User: The target is 5-carboxymethyl-2-hydroxymuconate Delta-isomerase from Xanthomonadaceae, and the binder is a nanobody.

Target sequence: MPHLILHHTANLTGFDPDAALAVANRALVDSGQFEAIAIKSRALVLDRYRVGDADAGQAFVHATLKILPGRSETLRAALGRLVHDALAPCLPSLDLHCQLCVEVVELQAATYTKSTHAPRVVPETRS

Starting nanobody: EVQLQASGGGLVQAGGSLRLSCAASGSVAAIFAAAWYRQSPGKERELVAKSNDGTTEYADSVKGRFTISNDAAKNTVDLQMNSLKPEDTAVYYCNAQVYIIVRGRLGTADVWGQGTQVTVSS

Folding the sequences together gives this model.
Amino acid sequence: MPHLILHHTANLTGFDPDAALAVANRALVDSGQFEAIAIKSRALVLDRYRVGDADAGQAFVHATLKILPGRSETLRAALGRLVHDALAPCLPSLDLHCQLCVEVVELQAATYTKSTHAPRVVPETRS
Amino acid sequence: EVQLQASGGGLVQAGGSLRLSCAASGSVAAIFAAAWYRQSPGKERELVAKSNDGTTEYADSVKGRFTISNDAAKNTVDLQMNSLKPEDTAVYYCNAQVYIIVRGRLGTADVWGQGTQVTVSS
């Protein structure tokens, strides 16, 4: 925990989701709020989408940061702003109206299950 | 840089109401704690009301008359002052502790606003 889920419309030509995830994860690491290896992020392209009644010229990026409870509402607001500010420079310069949206959602600890499955490790010896 | 601006002071008759507002601007991501202080001539500055992550405290002299609240969407902290008395006459100062974002890093700051005069006539 945490999980970052980034959805973006397919019409964002030149948007680099891998770069966006890297920048967002760095911001989350630098926040001091999370253990770096626990941050898991993914991006999904949306081939079917609609913005209001528009026929064309509209795009969006929507990020959901899922975290365990225990942080105040104001800290969650600050984390949402941190992710927003990290992602904003990643948007391509296109002739489109693009909305960047970020939400922070708490999971319940009692209904979140995680296990780590380490690789089979042969101890590395130094010559 | 973070700035905190207080407003809403003025002259009011005893029994009246005023609403003070304290607005944070600059690199502020959120206000997590805030307080209102006041200072009368010849007296030391005293705490009037404070809010810390939703928990509020009030000076005994203002309990039931004053309410501290915040608006996270506007990054403001307000003090609603009802049933005002001449003894409430003072310069009011706001203080806020804020989350800031500077060059992609999350931090905190403690900021004070300018005083705003409240005068309650009998």
């Amino acid at each position: 925990m945490p999980h970052l889920i980034l959805h973006h419309t397919a019409n964002l030509t030149g948007f680099d989701p891998d770069a966006a995830l890297a920048v967002a994860n760095r911001a989350l690491v630098d926040s001091g709020q999370f253990e770096a290896i626990a941050i898991k992020s993914r991006a999904l392209v949306l081939d079917r989408y609609r913005v209001g009644d528009a026929d064309a010229g509209q795009a969006f990026v929507h990020a959901t940061l899922k975290i365990l409870p225990g942080r105040s509402e104001t800290l969650r607001a600050a984390l949402g702003r941190l992710v927003h500010d990290a992602l904003a420079p990643c948007l391509p310069s296109l002739d489109l109206h693009c909305q960047l949206c970020v939400e922070v959602v708490e999971l319940q600890a009692a209904t979140y299950t995680k296990s780590t499955h380490a690789p089979r490790v042969v101890p590395e010896t130094r010559s | 840089e973070v700035q905190l601006q207080a407003s809403g002071g003025g002259l009011v008759q005893a029994g009246g109401s005023l609403r003070l507002s304290c607005a944070a601007s600059g690199s502020v991501a959120a206000i997590f704690a805030a307080a209102w202080y006041r200072q009368s001539p010849g007296k030391e500055r005293e705490l009037v009301a404070k809010s810390n992550d939703g928990t509020t405290e009030y000076a005994d002299s203002v309990k039931g008359r004053f309410t501290i609240s915040n608006d996270a969407a506007k990054n403001t902290v307000d003090l609603q002052m009802n049933s005002l008395k001449p003894e409430d006459t003072a310069v009011y100062y706001c203080n806020a502790q804020v989350y800031i974002i500077v060059r992609g890093r999350l931090g905190t700051a403690d900021v004070w606003g300018q005083g705003t005069q409240v005068t309650v006539s009998s």

Where do they meet?

Expert: The site is mostly helical, formed by target residues T74 to A86 and a neighbouring patch around D30 and S31. Binder A29, A30 and F32 in CDR1, D53 in CDR2, and Y99, I101 and L106 in CDR3 make the starting contacts. Numbering is sequential along each chain, with no antibody scheme. All structures and binding changes here are computed predictions, not experimental observations.

User: Call the best design so far the template, and build each candidate on it. What does I101V do?

Expert: It is predicted to bind better. Binder I101 rests against target R81 and L82, and valine keeps both contacts while adding D85. The backbone of binder V28 also gains a hydrogen bond to R81. Valine is still branched and nonpolar but one carbon smaller, which may let the loops settle closer. This candidate becomes the template.

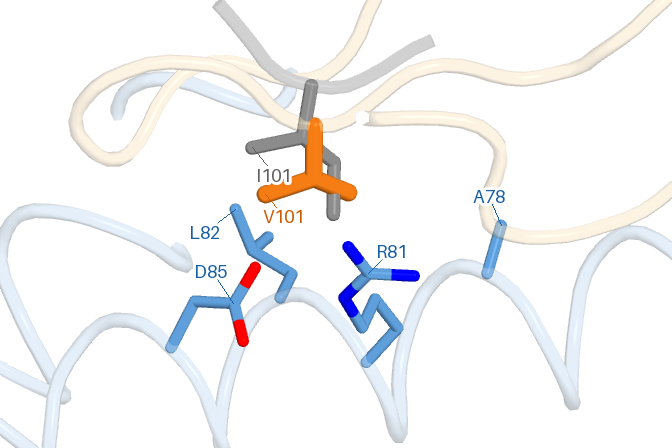
I101V beside target A78, R81, L82 and D85, with the old side chain gray, the new one orange and target residues blue. Dashes in these pictures mark polar contacts in a single prediction; the text counts only contacts that most of the models share.

User: What about D53M, in CDR2?

Expert: The model makes it far less likely to bind. Binder D53 hydrogen-bonds to target T74 in the starting design, but in the template it only grazes S72 and T74. Even so, swapping this short, charged residue for a long, nonpolar one leaves no reliable placement for the nanobody. D53 stays.

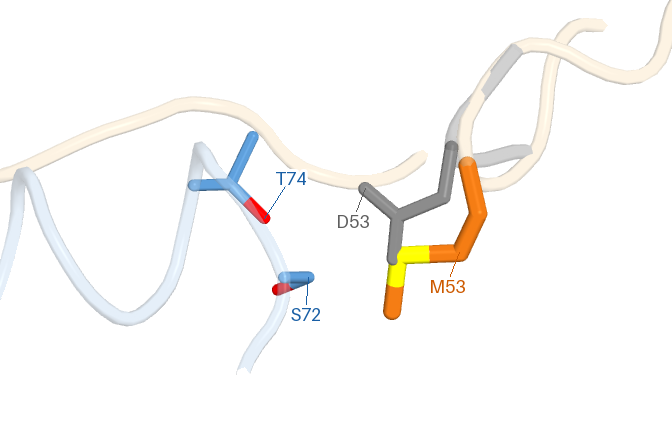
D53M laid onto the template's pose, near target S72 and T74.

User: And F32Y, in CDR1?

Expert: Predicted binding is about the same. Either aromatic ring lies against target T74, and the added hydroxyl finds no new partner, so the template keeps F32.

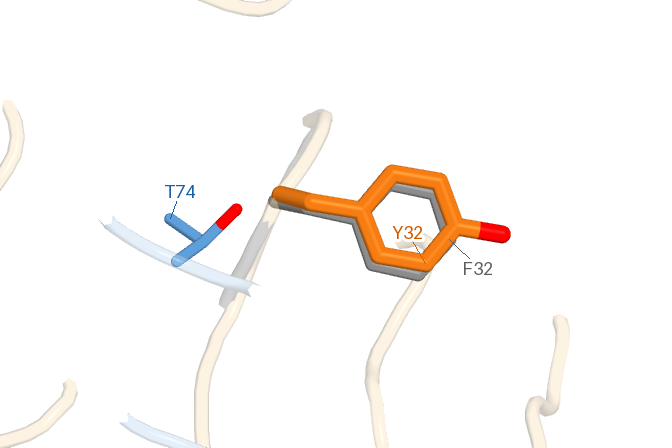
F32Y next to target T74.

User: How does D53S fare?

Expert: It is predicted to bind much worse and is dropped. The light contacts with target S72 and T74 give way to an uncertain pose. Serine is small and polar, so those properties alone seem insufficient to replace aspartate.

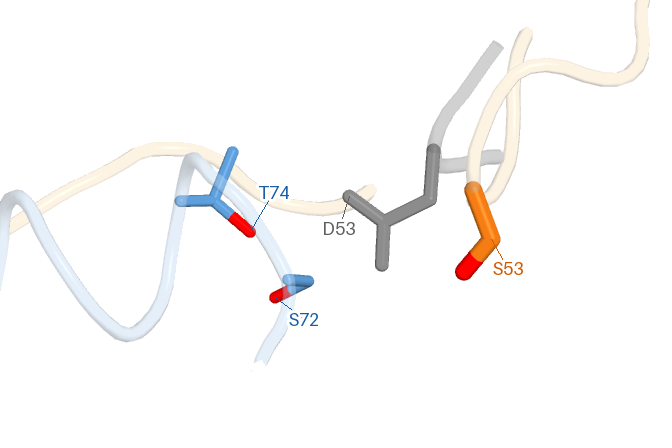
D53S overlaid on the template's pose, with target S72 and T74.

User: And D53I?

Expert: This candidate is also far less likely to bind, by the model, which cannot place it with confidence. Flexible, small polar and branched replacements all fare badly, suggesting that the charge of binder D53 or its effect on loop shape matters. Its faint contacts with target S72 and T74 do not explain losses this large. The template is unchanged.

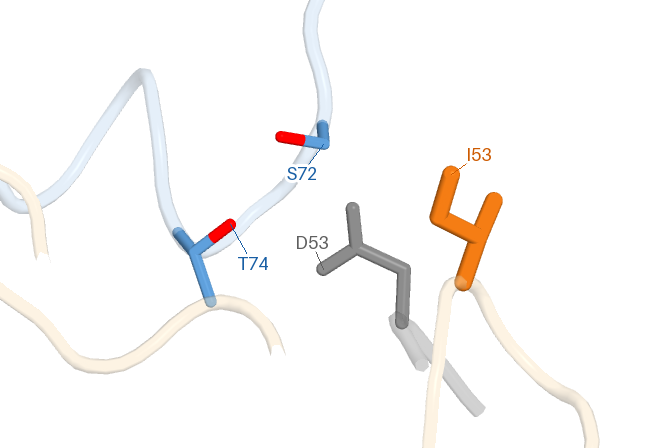
D53I placed on the template's pose, beside target S72 and T74.

User: What happens with G26W+Y99E?

Expert: Predicted binding is far worse, and no dependable pose emerges. In the template, the backbone of binder G26 in CDR1 hydrogen-bonds to target R81, while binder Y99 covers target T74, L75 and A78. Putting a charge on that largely nonpolar patch is a plausible cause, but the bulky tryptophan could contribute too. Neither substitution is kept.

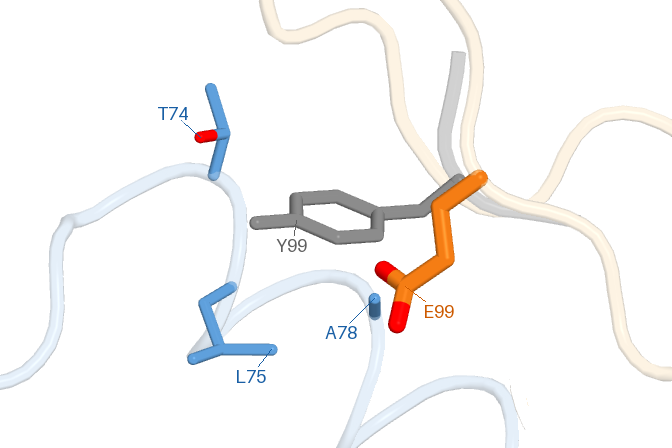
Y99E laid onto the template's pose, with target T74, L75 and A78.

User: How about S27M+A30G, both in CDR1?

Expert: The pair is predicted to bind worse and is set aside. Binder S27 brushes target R81, whereas methionine makes no lasting contact. Binder A30 sits against target T74, which glycine hardly reaches. Losing a methyl group and loosening the backbone may both cost something, though the two substitutions cannot be separated here.

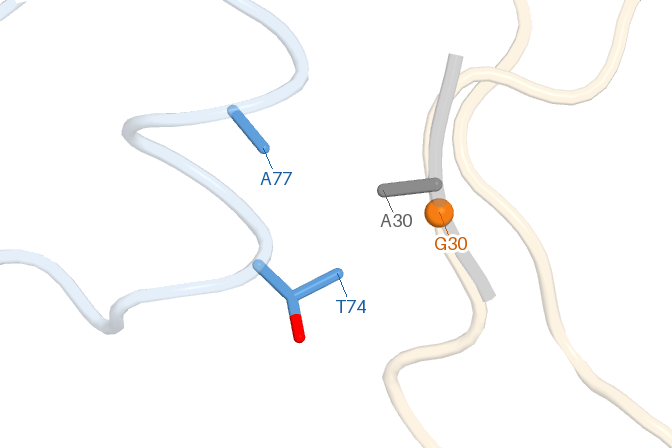
A30G near target T74 and A77.

User: What does G26V+R105I give?

Expert: There is essentially no change in predicted binding. Binder position 26 keeps its backbone hydrogen bond to target R81, and position 105 in CDR3 skims target L82 with either side chain. Binder V28 loses its backbone bond to R81 and binder L106 its packing against target S31, with no evident net cost. The template stays as it is.

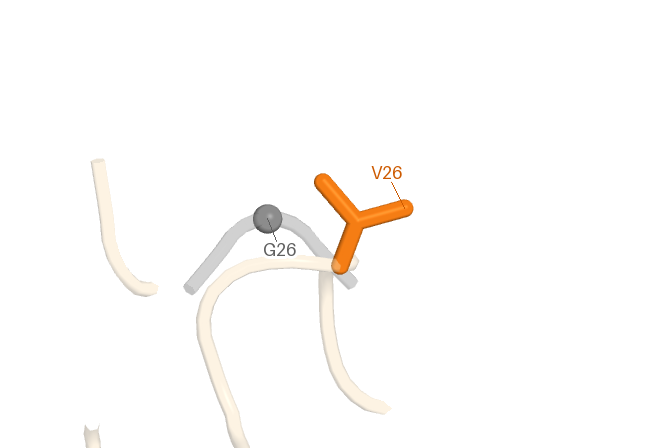
G26V, with no target residue close enough to draw.

User: And V102S, in CDR3?

Expert: By the model, it is about as likely to bind as the template. Neither valine nor serine holds a steady contact with the target, which may be why the added polarity matters little. V102 remains.

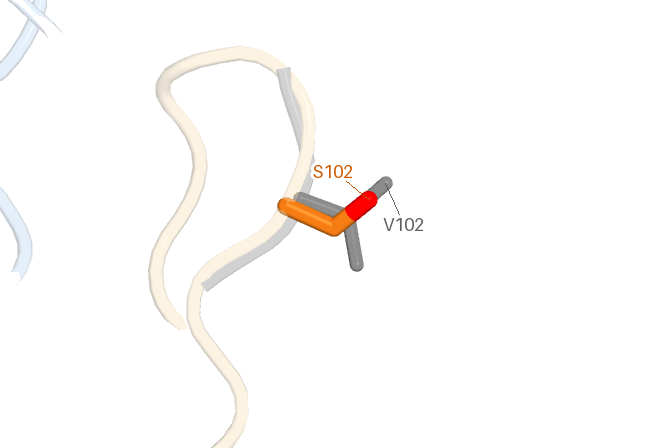
V102S, with no target residue within drawing range.

User: What comes of G26Y+G104L?

Expert: This candidate is more likely to bind, by the model. Binder Y26 retains the backbone hydrogen bond to target R81, and now also packs against R81 and hydrogen-bonds to D85. In CDR3, G104 only brushes target A27, D30 and L82, whereas leucine lies against D85 and A86. Binder R105 also gains a salt bridge to target D30.

Both new side chains appear to cover surface that glycine leaves open, but neither can take the credit alone. The pair enters the template alongside I101V.

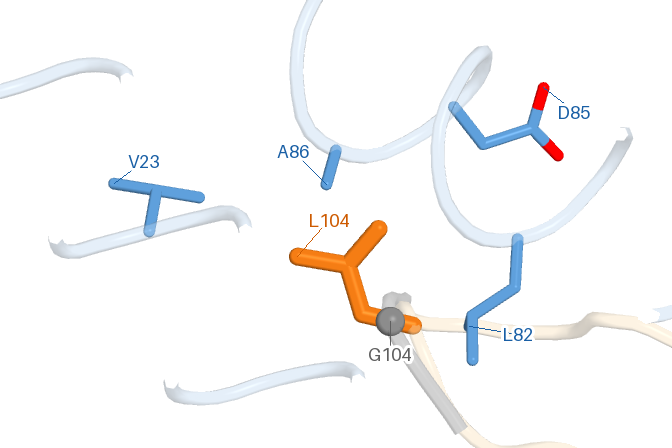
G104L among target V23, L82, D85 and A86.

User: What does A30Y do?

Expert: It is predicted to bind worse. Binder A30 touches target T74, while tyrosine reaches A77, A78 and R81 instead. Binder S27 gains a backbone bond to R81, and binder V101 gains contact with A78. However, binder Y26 loses its backbone bond and packing with R81, and binder A29 comes away from A78. The large ring seems to displace CDR1, trading established contacts for less useful ones. A30 stays.

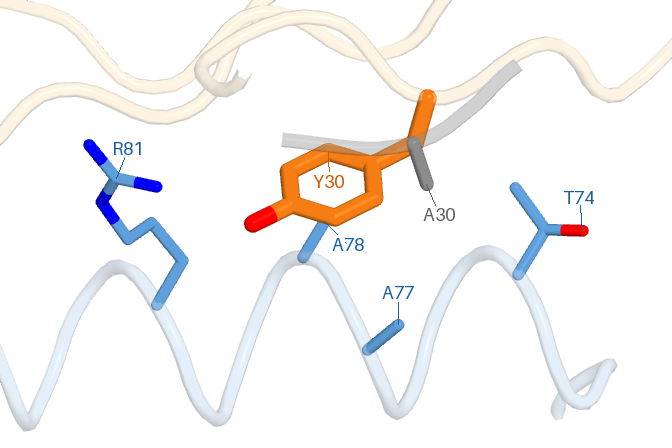
A30Y with target T74, A77, A78 and R81.

User: And V28E, in the same loop?

Expert: The model rates it far less likely to bind. Binder V28 only grazes target R81, while glutamate packs against it and forms a salt bridge. Meanwhile binder Y26 loses its backbone bond and packing with R81, and binder A29 loses target A78. The charge pair apparently competes with a better arrangement around the same arginine, and it is not kept.

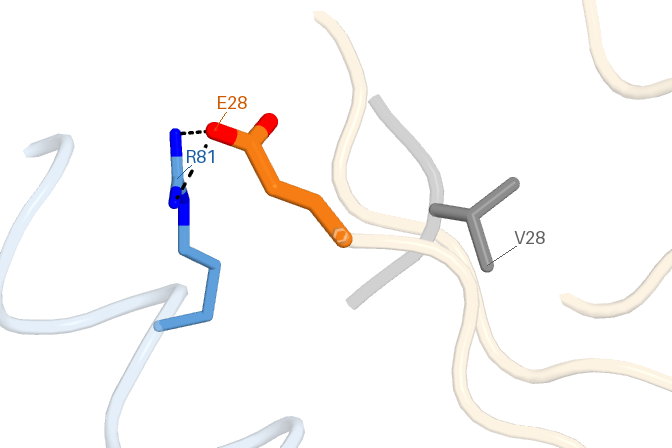
V28E beside target R81.

User: How does L106N fare, in CDR3?

Expert: Much worse binding is predicted. Binder L106 rests on target S31, close to the nonpolar L75, A78, L79 and L82, and with asparagine the nanobody has no trustworthy pose. G26V+R105I loses the S31 contact without a net penalty, so the likelier problem is a polar amide in greasy surroundings. The template keeps leucine.

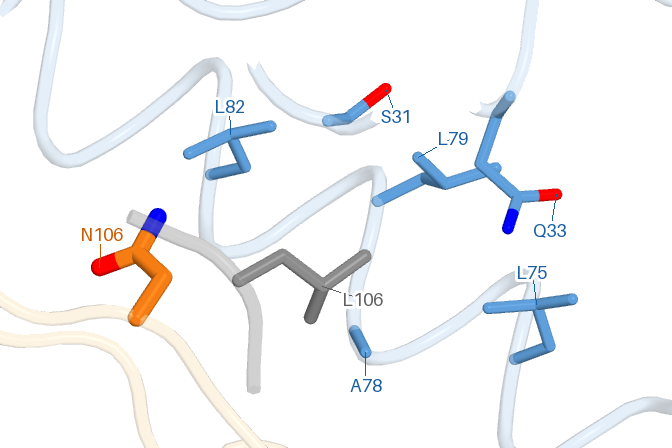
L106N overlaid on the template's pose, with target S31, Q33, L75, A78, L79 and L82.

User: What about V98A?

Expert: It is predicted to bind better and becomes the template. Neither side chain at this CDR3 position makes steady contact with the target. Elsewhere, binder Y26 gains packing against target D85 as binder V101 loses it. A smaller residue may let the loops adjust, but the contacts do not clearly explain the gain.

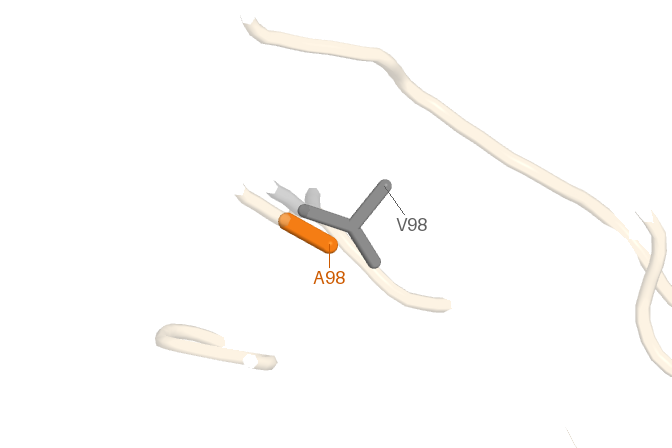
V98A, with no target residue near enough to show.

User: And Y26F+V28I?

Expert: Together they are less likely to bind, by the model. Binder F26 keeps the backbone bond to target R81 and the packing against R81 and D85, but lacks the hydroxyl to hydrogen-bond with D85. Binder I28, like valine, hardly touches R81. Binder V101 regains D85, while the salt bridge from binder R105 to target D30 disappears. The lost polar contacts may account for the decline, though neither substitution is tested alone. Both are discarded.

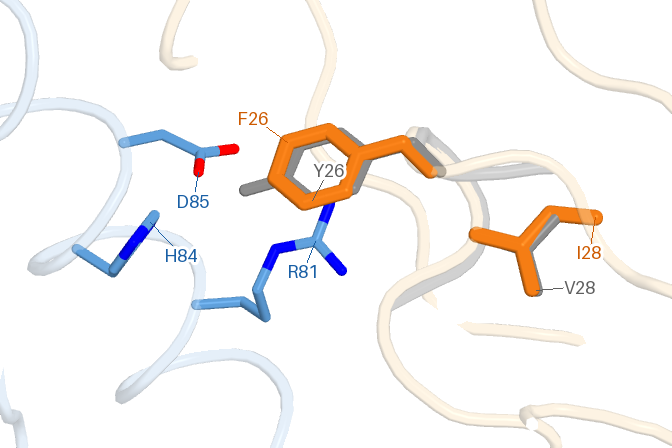
Y26F+V28I near target R81, H84 and D85.

User: What happens with V101D?

Expert: It is predicted to bind far worse, with no convincing placement. Binder V101 lies against target R81 and L82. Aspartate might seem a partner for the arginine, but it would also put a charge against leucine and near the acidic target D85. Isoleucine and valine both pack here, so the spot seems to favor hydrocarbon. V101 stays.

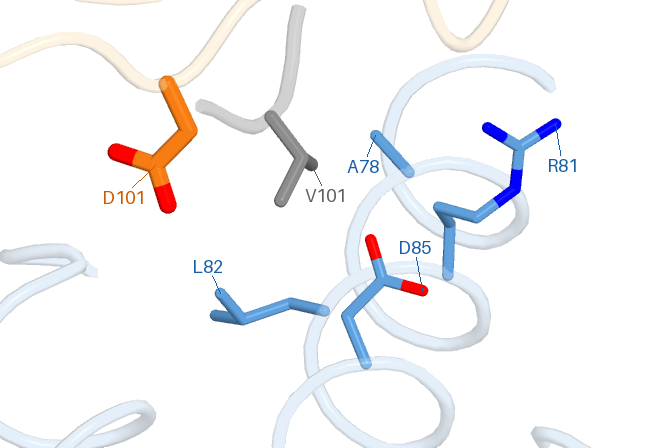
V101D placed on the template's pose, with target A78, R81, L82 and D85.

User: How about V28Q?

Expert: The model finds it much less likely to bind. Where valine just brushes target R81, glutamine packs against it and forms a hydrogen bond. Binder Y26 loses its backbone bond and packing with R81, as well as its hydrogen bond to target D85. The resemblance to V28E suggests that the trouble is a longer polar side chain claiming R81, charged or not. V28 is retained.

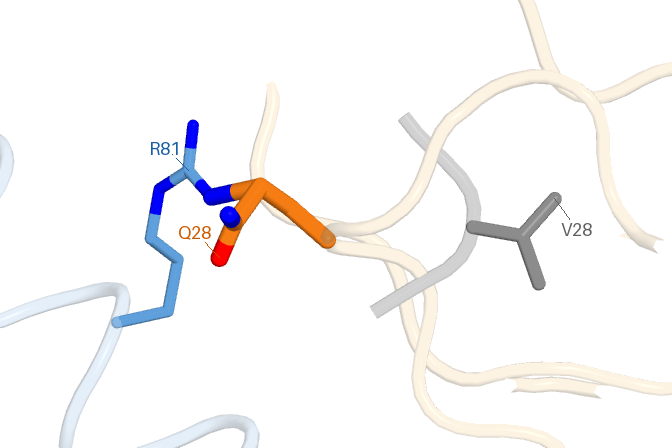
V28Q beside target R81, with the earlier binder laid onto the new pose.

User: What does A30H+L104H do?

Expert: This pair is predicted to bind far worse and is not adopted. Binder H30 keeps contact with target T74 and adds A77. Binder H104 still touches target A86, but exchanges leucine's packing on D85 for a hydrogen bond to its backbone. Crowding at position 30 would fit the A30Y result, and a polar ring may suit position 104 poorly, but their shares are unknown.

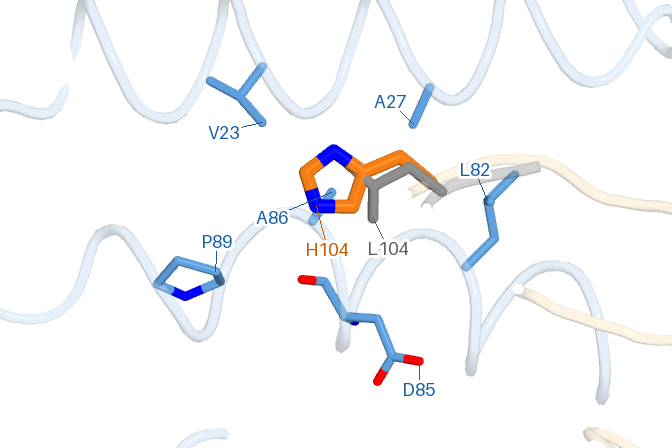
L104H among target V23, A27, L82, D85, A86 and P89.

User: Which design comes out best overall?

Expert: The one carrying G26Y+V98A+I101V+G104L. It is predicted to bind far better than the starting nanobody, and its modelled interface is confident.

Final sequence: EVQLQASGGGLVQAGGSLRLSCAASYSVAAIFAAAWYRQSPGKERELVAKSNDGTTEYADSVKGRFTISNDAAKNTVDLQMNSLKPEDTAVYYCNAQAYIVVRLRLGTADVWGQGTQVTVSS

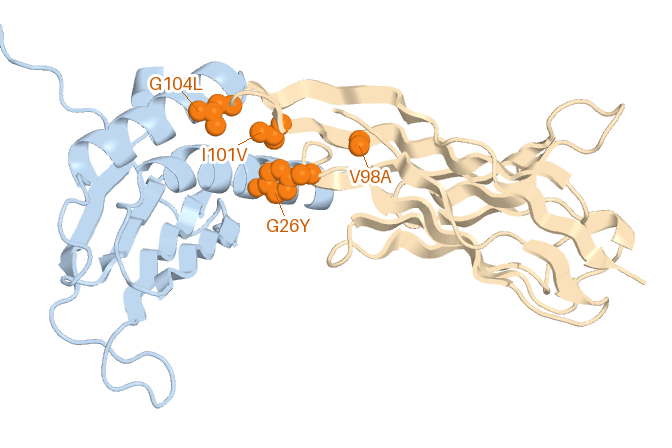
The whole final complex, with the target pale blue, the binder pale orange and the side chains that differ from the start as orange spheres.

User: What does this target want from a binder?

Expert: The predictions favor nonpolar and aromatic packing along the target helix from T74 to A86, supported by a few polar contacts. In CDR3, that means aromatic Y99 over target T74, L75 and A78, compact V101 on R81 and L82, and leucines at 104 and 106 against target D85 and A86, and S31, respectively. Binder R105 supplies a positive charge for target D30, and alanine is preferred to valine at binder position 98, outside the contact surface.

In CDR1, they favor Y26, whose backbone, ring and hydroxyl together engage target R81 and D85. Small binder residues A29 and A30 fit close to the helix, and position 32 accepts phenylalanine or tyrosine against target T74. In CDR2, D53 is worth keeping despite its sparse contacts.

The predictions disfavor aspartate at binder position 101, asparagine at 106, bulk at 30 and long polar side chains at 28. Glutamate at 99 and histidine at 104 are suspect too, though each appears only in a pair. A new salt bridge or hydrogen bond to target R81 is predicted to be a poor trade when it dislodges the CDR1 contacts already there.